# A helical minibinder against a UPF0033 domain

The target was a UPF0033 domain-containing protein from Gammaproteobacteria.

Target sequence: MQELNFMGMKCPKPLYELQKFLKNNSQCSTFKVFCDDKNAIGDFKSFEDFGVIKINSTNKKDNVIIFEITRAQQNV

Starting binder, 71 residues: SNLEGLSARTLRRIMKREIRRNKRIARRQGRPLPKFFSEHEEFLRENPGMDEESMRREAERLLIKIDAFMN

A model of the two together, with the target as the first chain:
Amino acid sequence: MQELNFMGMKCPKPLYELQKFLKNNSQCSTFKVFCDDKNAIGDFKSFEDFGVIKINSTNKKDNVIIFEITRAQQNV
Amino acid sequence: SNLEGLSARTLRRIMKREIRRNKRIARRQGRPLPKFFSEHEEFLRENPGMDEESMRREAERLLIKIDAFMN
Repeated sequence: MQELNFMGMKCPKPLYELQKFLKNNSQCSTFKVFCDDKNAIGDFKSFEDFGVIKINSTNKKDNVIIFEITRAQQNV
Repeated sequence: SNLEGLSARTLRRIMKREIRRNKRIARRQGRPLPKFFSEHEEFLRENPGMDEESMRREAERLLIKIDAFMN
């Protein structure tokens, strides 16, 4: 499973980098994201709400937030 | 970003304009409106005196979501 390291990034950079990854890596369907900005939780949820991704899990340990994400179908 | 140096007032105008424009486009396409539109509208209403740096970050969050939604 591919892993994306967004540690040290402050909003809105995690959202920008996620969008860029999705555009550039269409073959990657499931991946992990490591982040330490709590604003990413709501931002990534917005992407889920309009059907870009599915957030399979969100785990918090210390100051690290670990998302497991699946690319959603492109019909929404 | 292309939002550097803009006043908080200008950033608010840009956000309001982009929200209106893209809600209109989404309705024309027959798409349900994502919740982030109303969330950013609420932010603008509830935070009239937000500083320039915070406003720039919020405007950038909005524009990224719009781009992802529209493309």

The binder lay against the target mainly through its third helix. At one end, R57, E60 and R61 met a target loop carrying C11 and P12. In the middle, I64 rested on target P12, L15, Y16 and F47, while R61 and K65 formed salt bridges with target D43. Further along, D67 reached target Q19 and K23, and A68 and F69 covered target F50, joined by P34 from a loop and F36 from helix 2.

Every structure here, and every gain, loss or lack of change in binding, was computed rather than measured. Each variant was made from the working design, the best up to that point, and compared with it.

## 1. R57I, I64H, A68S

R57 touched target C11, I64 lay on target P12, L15, Y16 and F47, and A68 sat against target F47 and F50. Computed binding went down, and the mutations were dropped. No reliable pose emerged. Histidine and serine brought polar groups to a largely hydrophobic surface, a plausible cost, though the loss of R57 may also have mattered.

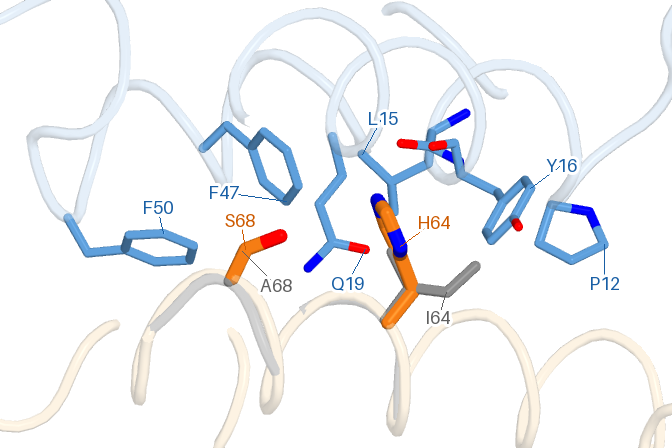
I64H and A68S, laid onto the earlier pose near target L15, Y16, F47 and F50, with old side chains gray, new ones orange and target residues blue. In every panel, a dashed line is a polar contact in that particular model; only those that persist from model to model count as bonds in the text.

## 2. K35Y, E60S, K65A

K35 only grazed target D49, and E60 rested on target P12. K65 lay along target L15 and S46 and paired with target D43. This variant was predicted to bind worse and could not be placed with confidence. Shortening both 60 and 65 probably removed useful contact surface.

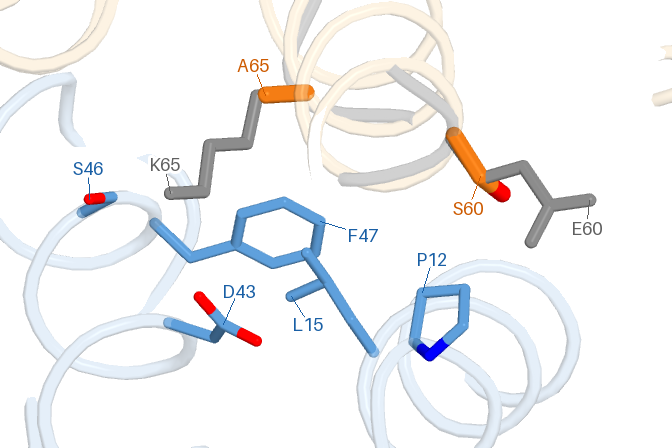
K65A and E60S, laid onto the earlier pose beside target P12, L15, D43 and S46.

## 3. R57K, A68P

Lysine replaced the arginine beside target C11, and proline the alanine facing target F47 and F50. Predicted affinity was lower, with no dependable pose. R57K kept the charge, so proline is the likelier culprit: it lacks the backbone NH that a helix uses for hydrogen bonding.

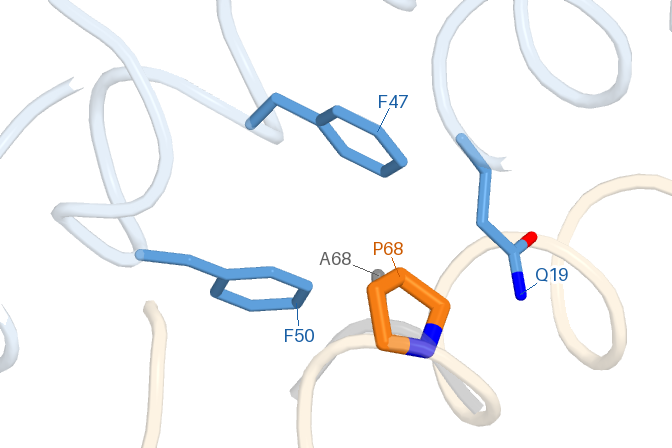
A68P near target Q19, F47 and F50.

## 4. K65Y, F69Q

K65 spanned target L15, D43 and S46, while F69 leaned on target F50. Computed binding fell, and the starting design stayed in place. The variant's position on the target was uncertain. It had given up both a salt bridge and an aromatic contact, and tyrosine may have been awkwardly long at 65.

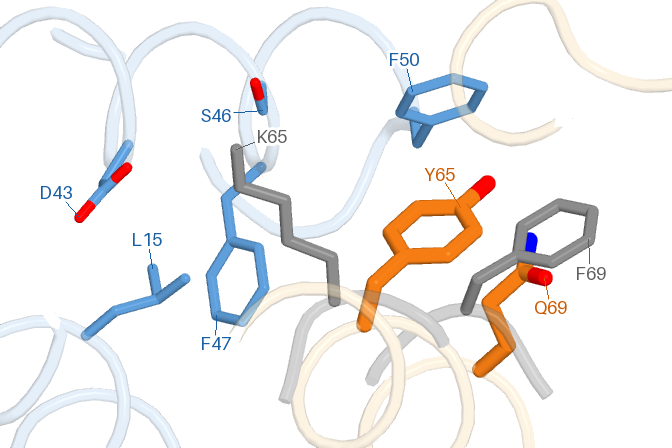
K65Y and F69Q with target D43, S46, F47 and F50.

## 5. R61F, I64V

R61 touched target C11 and P12 and paired with target D43; I64 covered the neighbouring hydrophobic patch. The pair was predicted to bind worse, without a trustworthy pose. Phenylalanine cannot hydrogen-bond to an aspartate, and valine offers the patch one carbon fewer, so either could have been responsible.

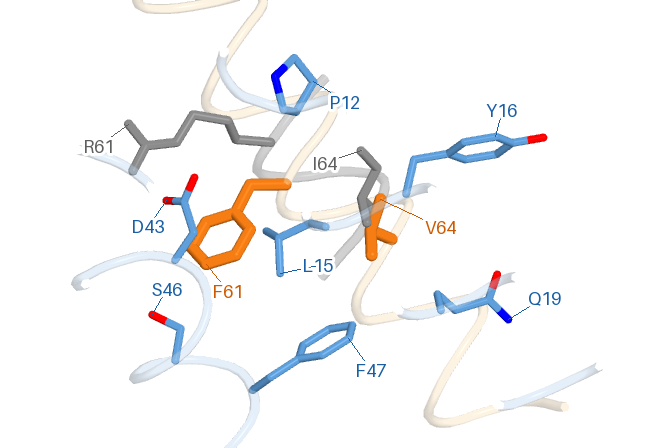
I64V and R61F among target P12, L15, Y16, D43 and F47.

## 6. E60M, K65H

E60 sat on target P12, and K65 contacted target L15 and S46 besides its salt bridge to target D43. Computed binding went up sharply, and this became the working design.

M60 still lay on target P12, now with an uncharged side chain suited to the proline ring. H65 gave up the salt bridge, hydrogen-bonded to target S46 and packed against target F47 and F50, while A68 lost its contact with F50. A compact ring with polar nitrogens seems well matched to a serine flanked by phenylalanines, although the gain belongs to both mutations together.

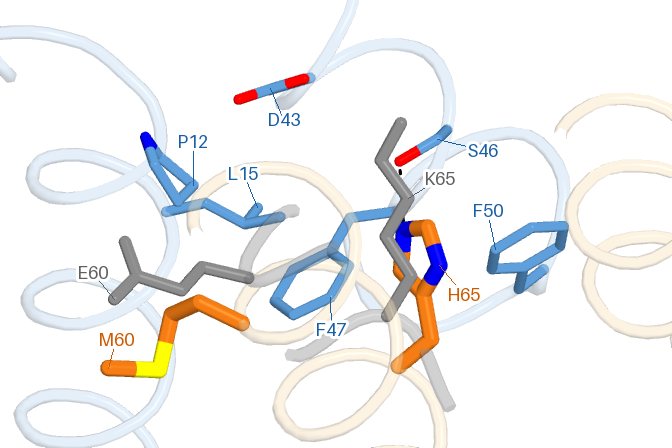
K65H and E60M with target P12, S46, F47 and F50.

## 7. I64Y, H65L, D67N

I64 occupied the patch around target L15 and Y16, and H65 engaged target S46, F47 and F50. D67 hydrogen-bonded to target Q19 and paired with target K23. Predicted affinity was far lower, and no convincing pose remained. Tyrosine may have crowded the patch, while leucine removed a hydrogen bond and asparagine a charge.

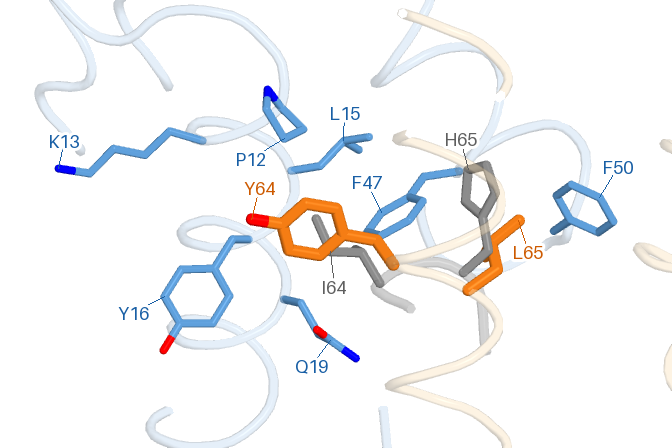
I64Y and H65L near target L15, Y16, F47 and F50.

## 8. K16R, R61Y

The binder's K16, in helix 1, had no lasting contact with the target. R61 by now held only its salt bridge to target D43. The variant was predicted to bind better, and both mutations were kept.

Y61 packed against target P12, L15 and D43 and hydrogen-bonded to that aspartate, and D67 settled against target Q19 and K23. Tyrosine plausibly served both kinds of neighbour, with a ring for the nonpolar residues and a hydroxyl for the carboxylate. R16 stayed off the interface, making R61Y the likelier contributor, though it was not tested alone.

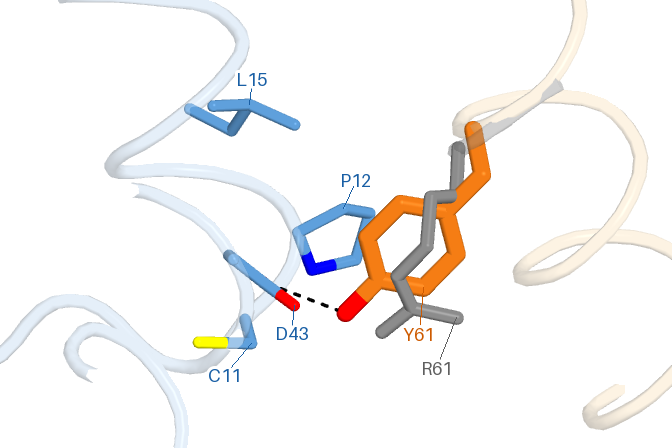
R61Y beside target C11, P12, L15 and D43.

## 9. N22I, S38I, A59L

These binder positions lay in helices 1, 2 and 3 respectively, and none made steady contact with the target. Predicted affinity was higher, so all three mutations joined the working design. The new side chains also stayed clear of the target, but binder F37 now touched target F50. Larger hydrophobic residues may have adjusted how the helices packed together; their own contacts do not explain the gain.

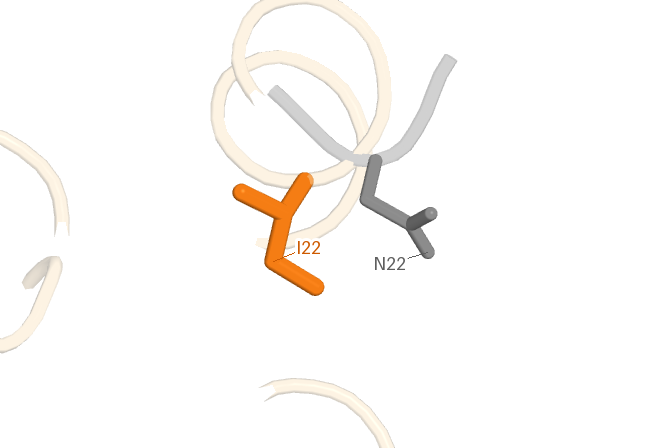
N22I in the binder, with no target residue close enough to be drawn.

## 10. F36Y, H40A

Both positions were in helix 2, where F36 rested on target F50 and H40 had no regular target partner. Computed binding rose, and the pair was carried forward. Y36 kept the aromatic contact with target F50, and A40 remained off the interface. Alanine's preference for helices might have helped, but the contacts offer no clear reason.

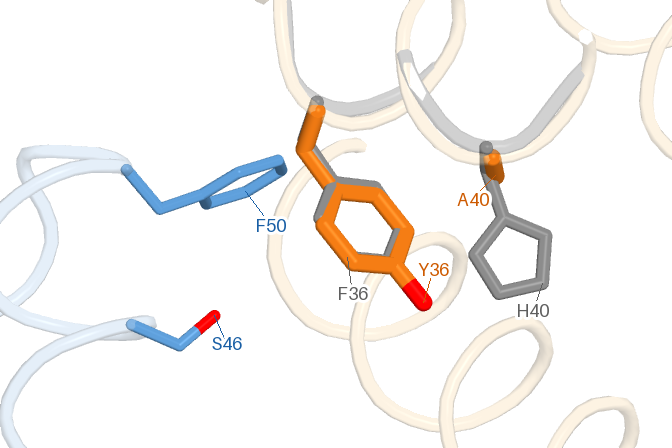
F36Y and H40A, shown with target S46 and F50.

## 11. H65Y, A68R

H65 hydrogen-bonded to target S46, and both it and A68 lay against target F47 and F50. The variant was predicted to bind much worse and had no well-defined pose. Two larger side chains a helical turn apart, one of them charged, probably could not fit against these rings.

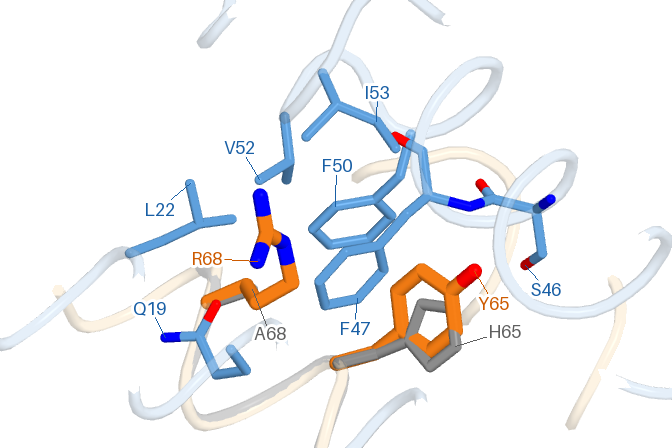
H65Y and A68R, laid onto the earlier pose near target S46, F47, F50 and V52.

## 12. H65V, D67A

H65 bridged target S46 and the adjacent phenylalanines, while D67 held target Q19 and K23. Computed binding dropped steeply, leaving the working design unchanged. The complex could not be modelled reliably. Neither new side chain can form a hydrogen bond or salt bridge, so polar anchors on both sides of the helix were presumably lost.

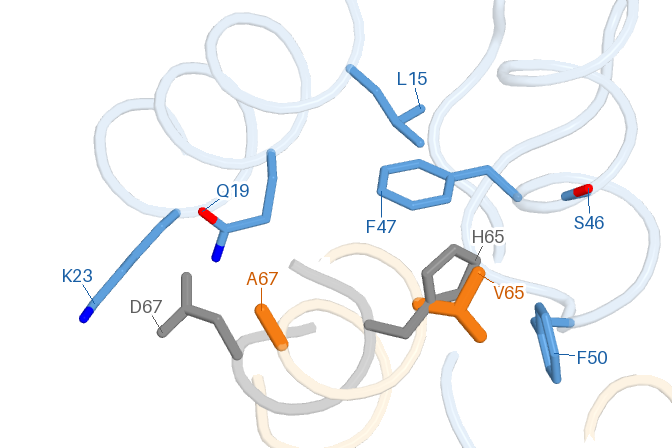
H65V and D67A with target Q19, K23, S46 and F47.

## 13. Y36R, Y61L, H65F

Y36 touched target F50. Y61 and H65 combined packing with hydrogen bonds, to target D43 and S46 respectively. Predicted affinity was lower, and the variant was set aside.

It did retain a pose. R36 still reached target F50, F65 packed on target L15, S46, F47 and F50, and R57 gained a salt bridge to target D43. But L61 touched only target P12, and both hydrogen bonds were gone. This suggests that a phenyl ring fits at 65, but that the new contacts did not repay what was lost.

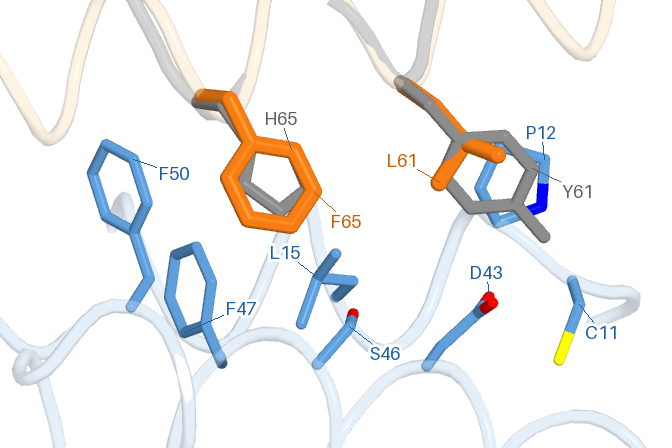
H65F and Y61L among target P12, L15, D43, S46 and F47.

## 14. Y61L, D67Y

Y61 lay across target P12, L15 and D43, and D67 paired with target K23 beside Q19. Here computed binding went down a long way, and no credible pose was found. Y61L had also been present in the posed variant 13, which casts suspicion on D67Y, a bulky neutral ring replacing the lysine's charged partner. The other mutations differed, however, so the comparison is loose.

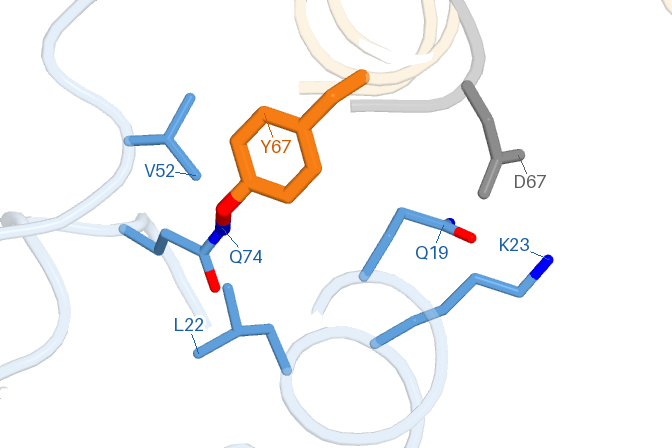
D67Y near target Q19, L22, K23 and V52.

## 15. Y36E, Y61R, I64R

Y36 contacted target F50, Y61 target P12, L15 and D43, and I64 target L15, Y16 and F47. This combination was predicted to bind far worse, with its placement unresolved. All three mutations put charges against nonpolar surface. Arginine had been accommodated at 61 earlier, so burying one at 64 seems the harsher change.

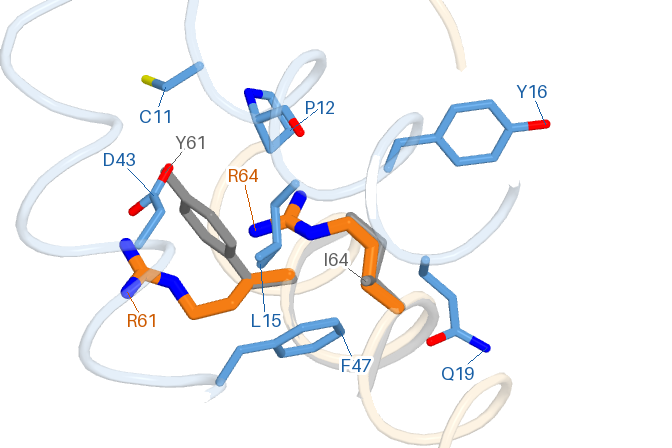
I64R and Y61R, laid onto the earlier pose by target P12, L15, Y16, D43 and F47.

## 16. Y36E, F69I

Y36 and F69 both packed against target F50, from different helices. Predicted affinity was much lower, and neither mutation was kept.

E36 and I69 still touched target F50, and E36 added a hydrogen bond to target S46. Y61 also bonded to that serine, losing its hydrogen bond to target D43 and its contact with target P12. Removing the rings may have loosened the fit around F50 and shifted helix 3, showing how a new hydrogen bond can accompany a poorer interface.

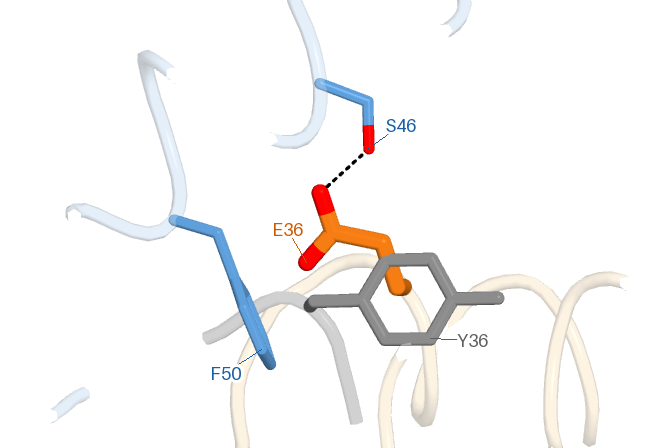
Y36E beside target S46 and F50.

## 17. D67I, A68I

D67 engaged target Q19 and K23, and A68 sat close against target F47 and F50. Computed binding fell heavily, with no secure pose. The salt bridge was no longer possible, and isoleucine may have been too large at 68. Adjacent β-branched residues could also have destabilized the end of the helix.

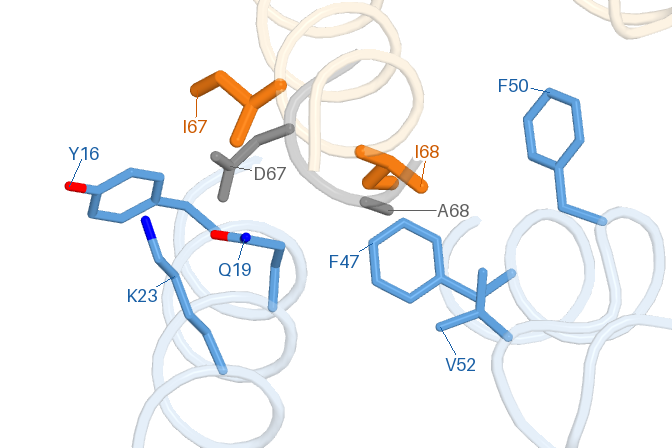
D67I and A68I with target Q19, K23, F47 and F50.

## 18. F37I, M60S, I64L

F37 touched target F50, M60 covered target P12, and I64 lay on target L15, Y16 and F47. The variant was predicted to bind far worse and was discarded. Its pose was uncertain too. Smaller residues at 37 and 60 probably thinned the packing at both ends of the site, and leucine may not have reproduced isoleucine's shape.

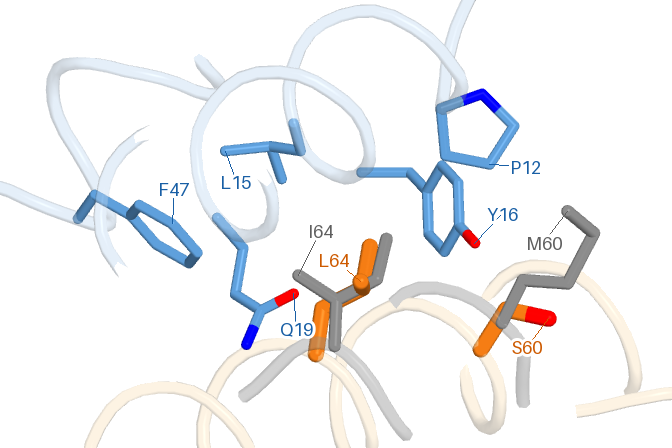
I64L and M60S near target P12, L15, Y16 and F47.

## What the target favors

The best design was variant 10, with a confidently modelled interface and much higher predicted affinity than the start. It carried K16R, N22I, F36Y, S38I, H40A, A59L, E60M, R61Y and K65H.

Final sequence: SNLEGLSARTLRRIMRREIRRIKRIARRQGRPLPKYFIEAEEFLRENPGMDEESMRRELMYLLIHIDAFMN

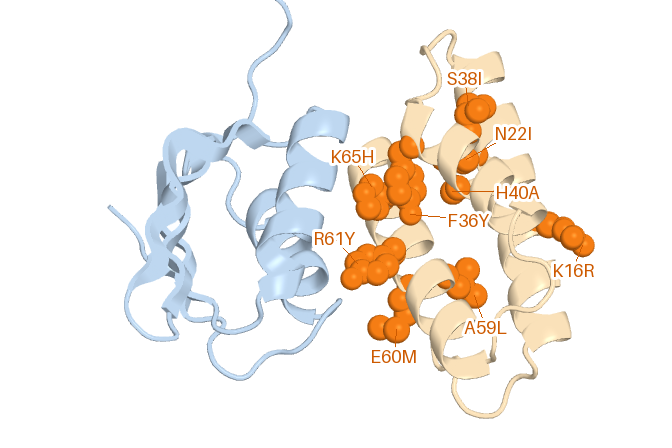
The final complex, with the target pale blue, the binder pale orange and side chains that differ from the start as orange spheres.

Because mutations always came in groups, preferences at single positions remain inferences. The predictions favor a helix that covers the target's hydrophobic surface while satisfying the polar residues along its edges. That means methionine at 60 over target P12, isoleucine at 64 on target L15, Y16 and F47, and a small alanine at 68 against target F47 and F50. They favor rings that also hydrogen-bond at 61 and 65: tyrosine for target D43 and histidine for target S46. Aspartate at 67 complements target Q19 and K23, with binder N71 also resting on that lysine. Aromatic residues at 36, 37 and 69, together with P34, surround target F50.

The predictions argue against charge or a changed shape at 64, bulk or proline at 68, serine at 60, and stripping the rings from around target F50. They also disfavor giving up the carboxylate at 67 or trading the polar rings at 61 and 65 for purely hydrophobic side chains.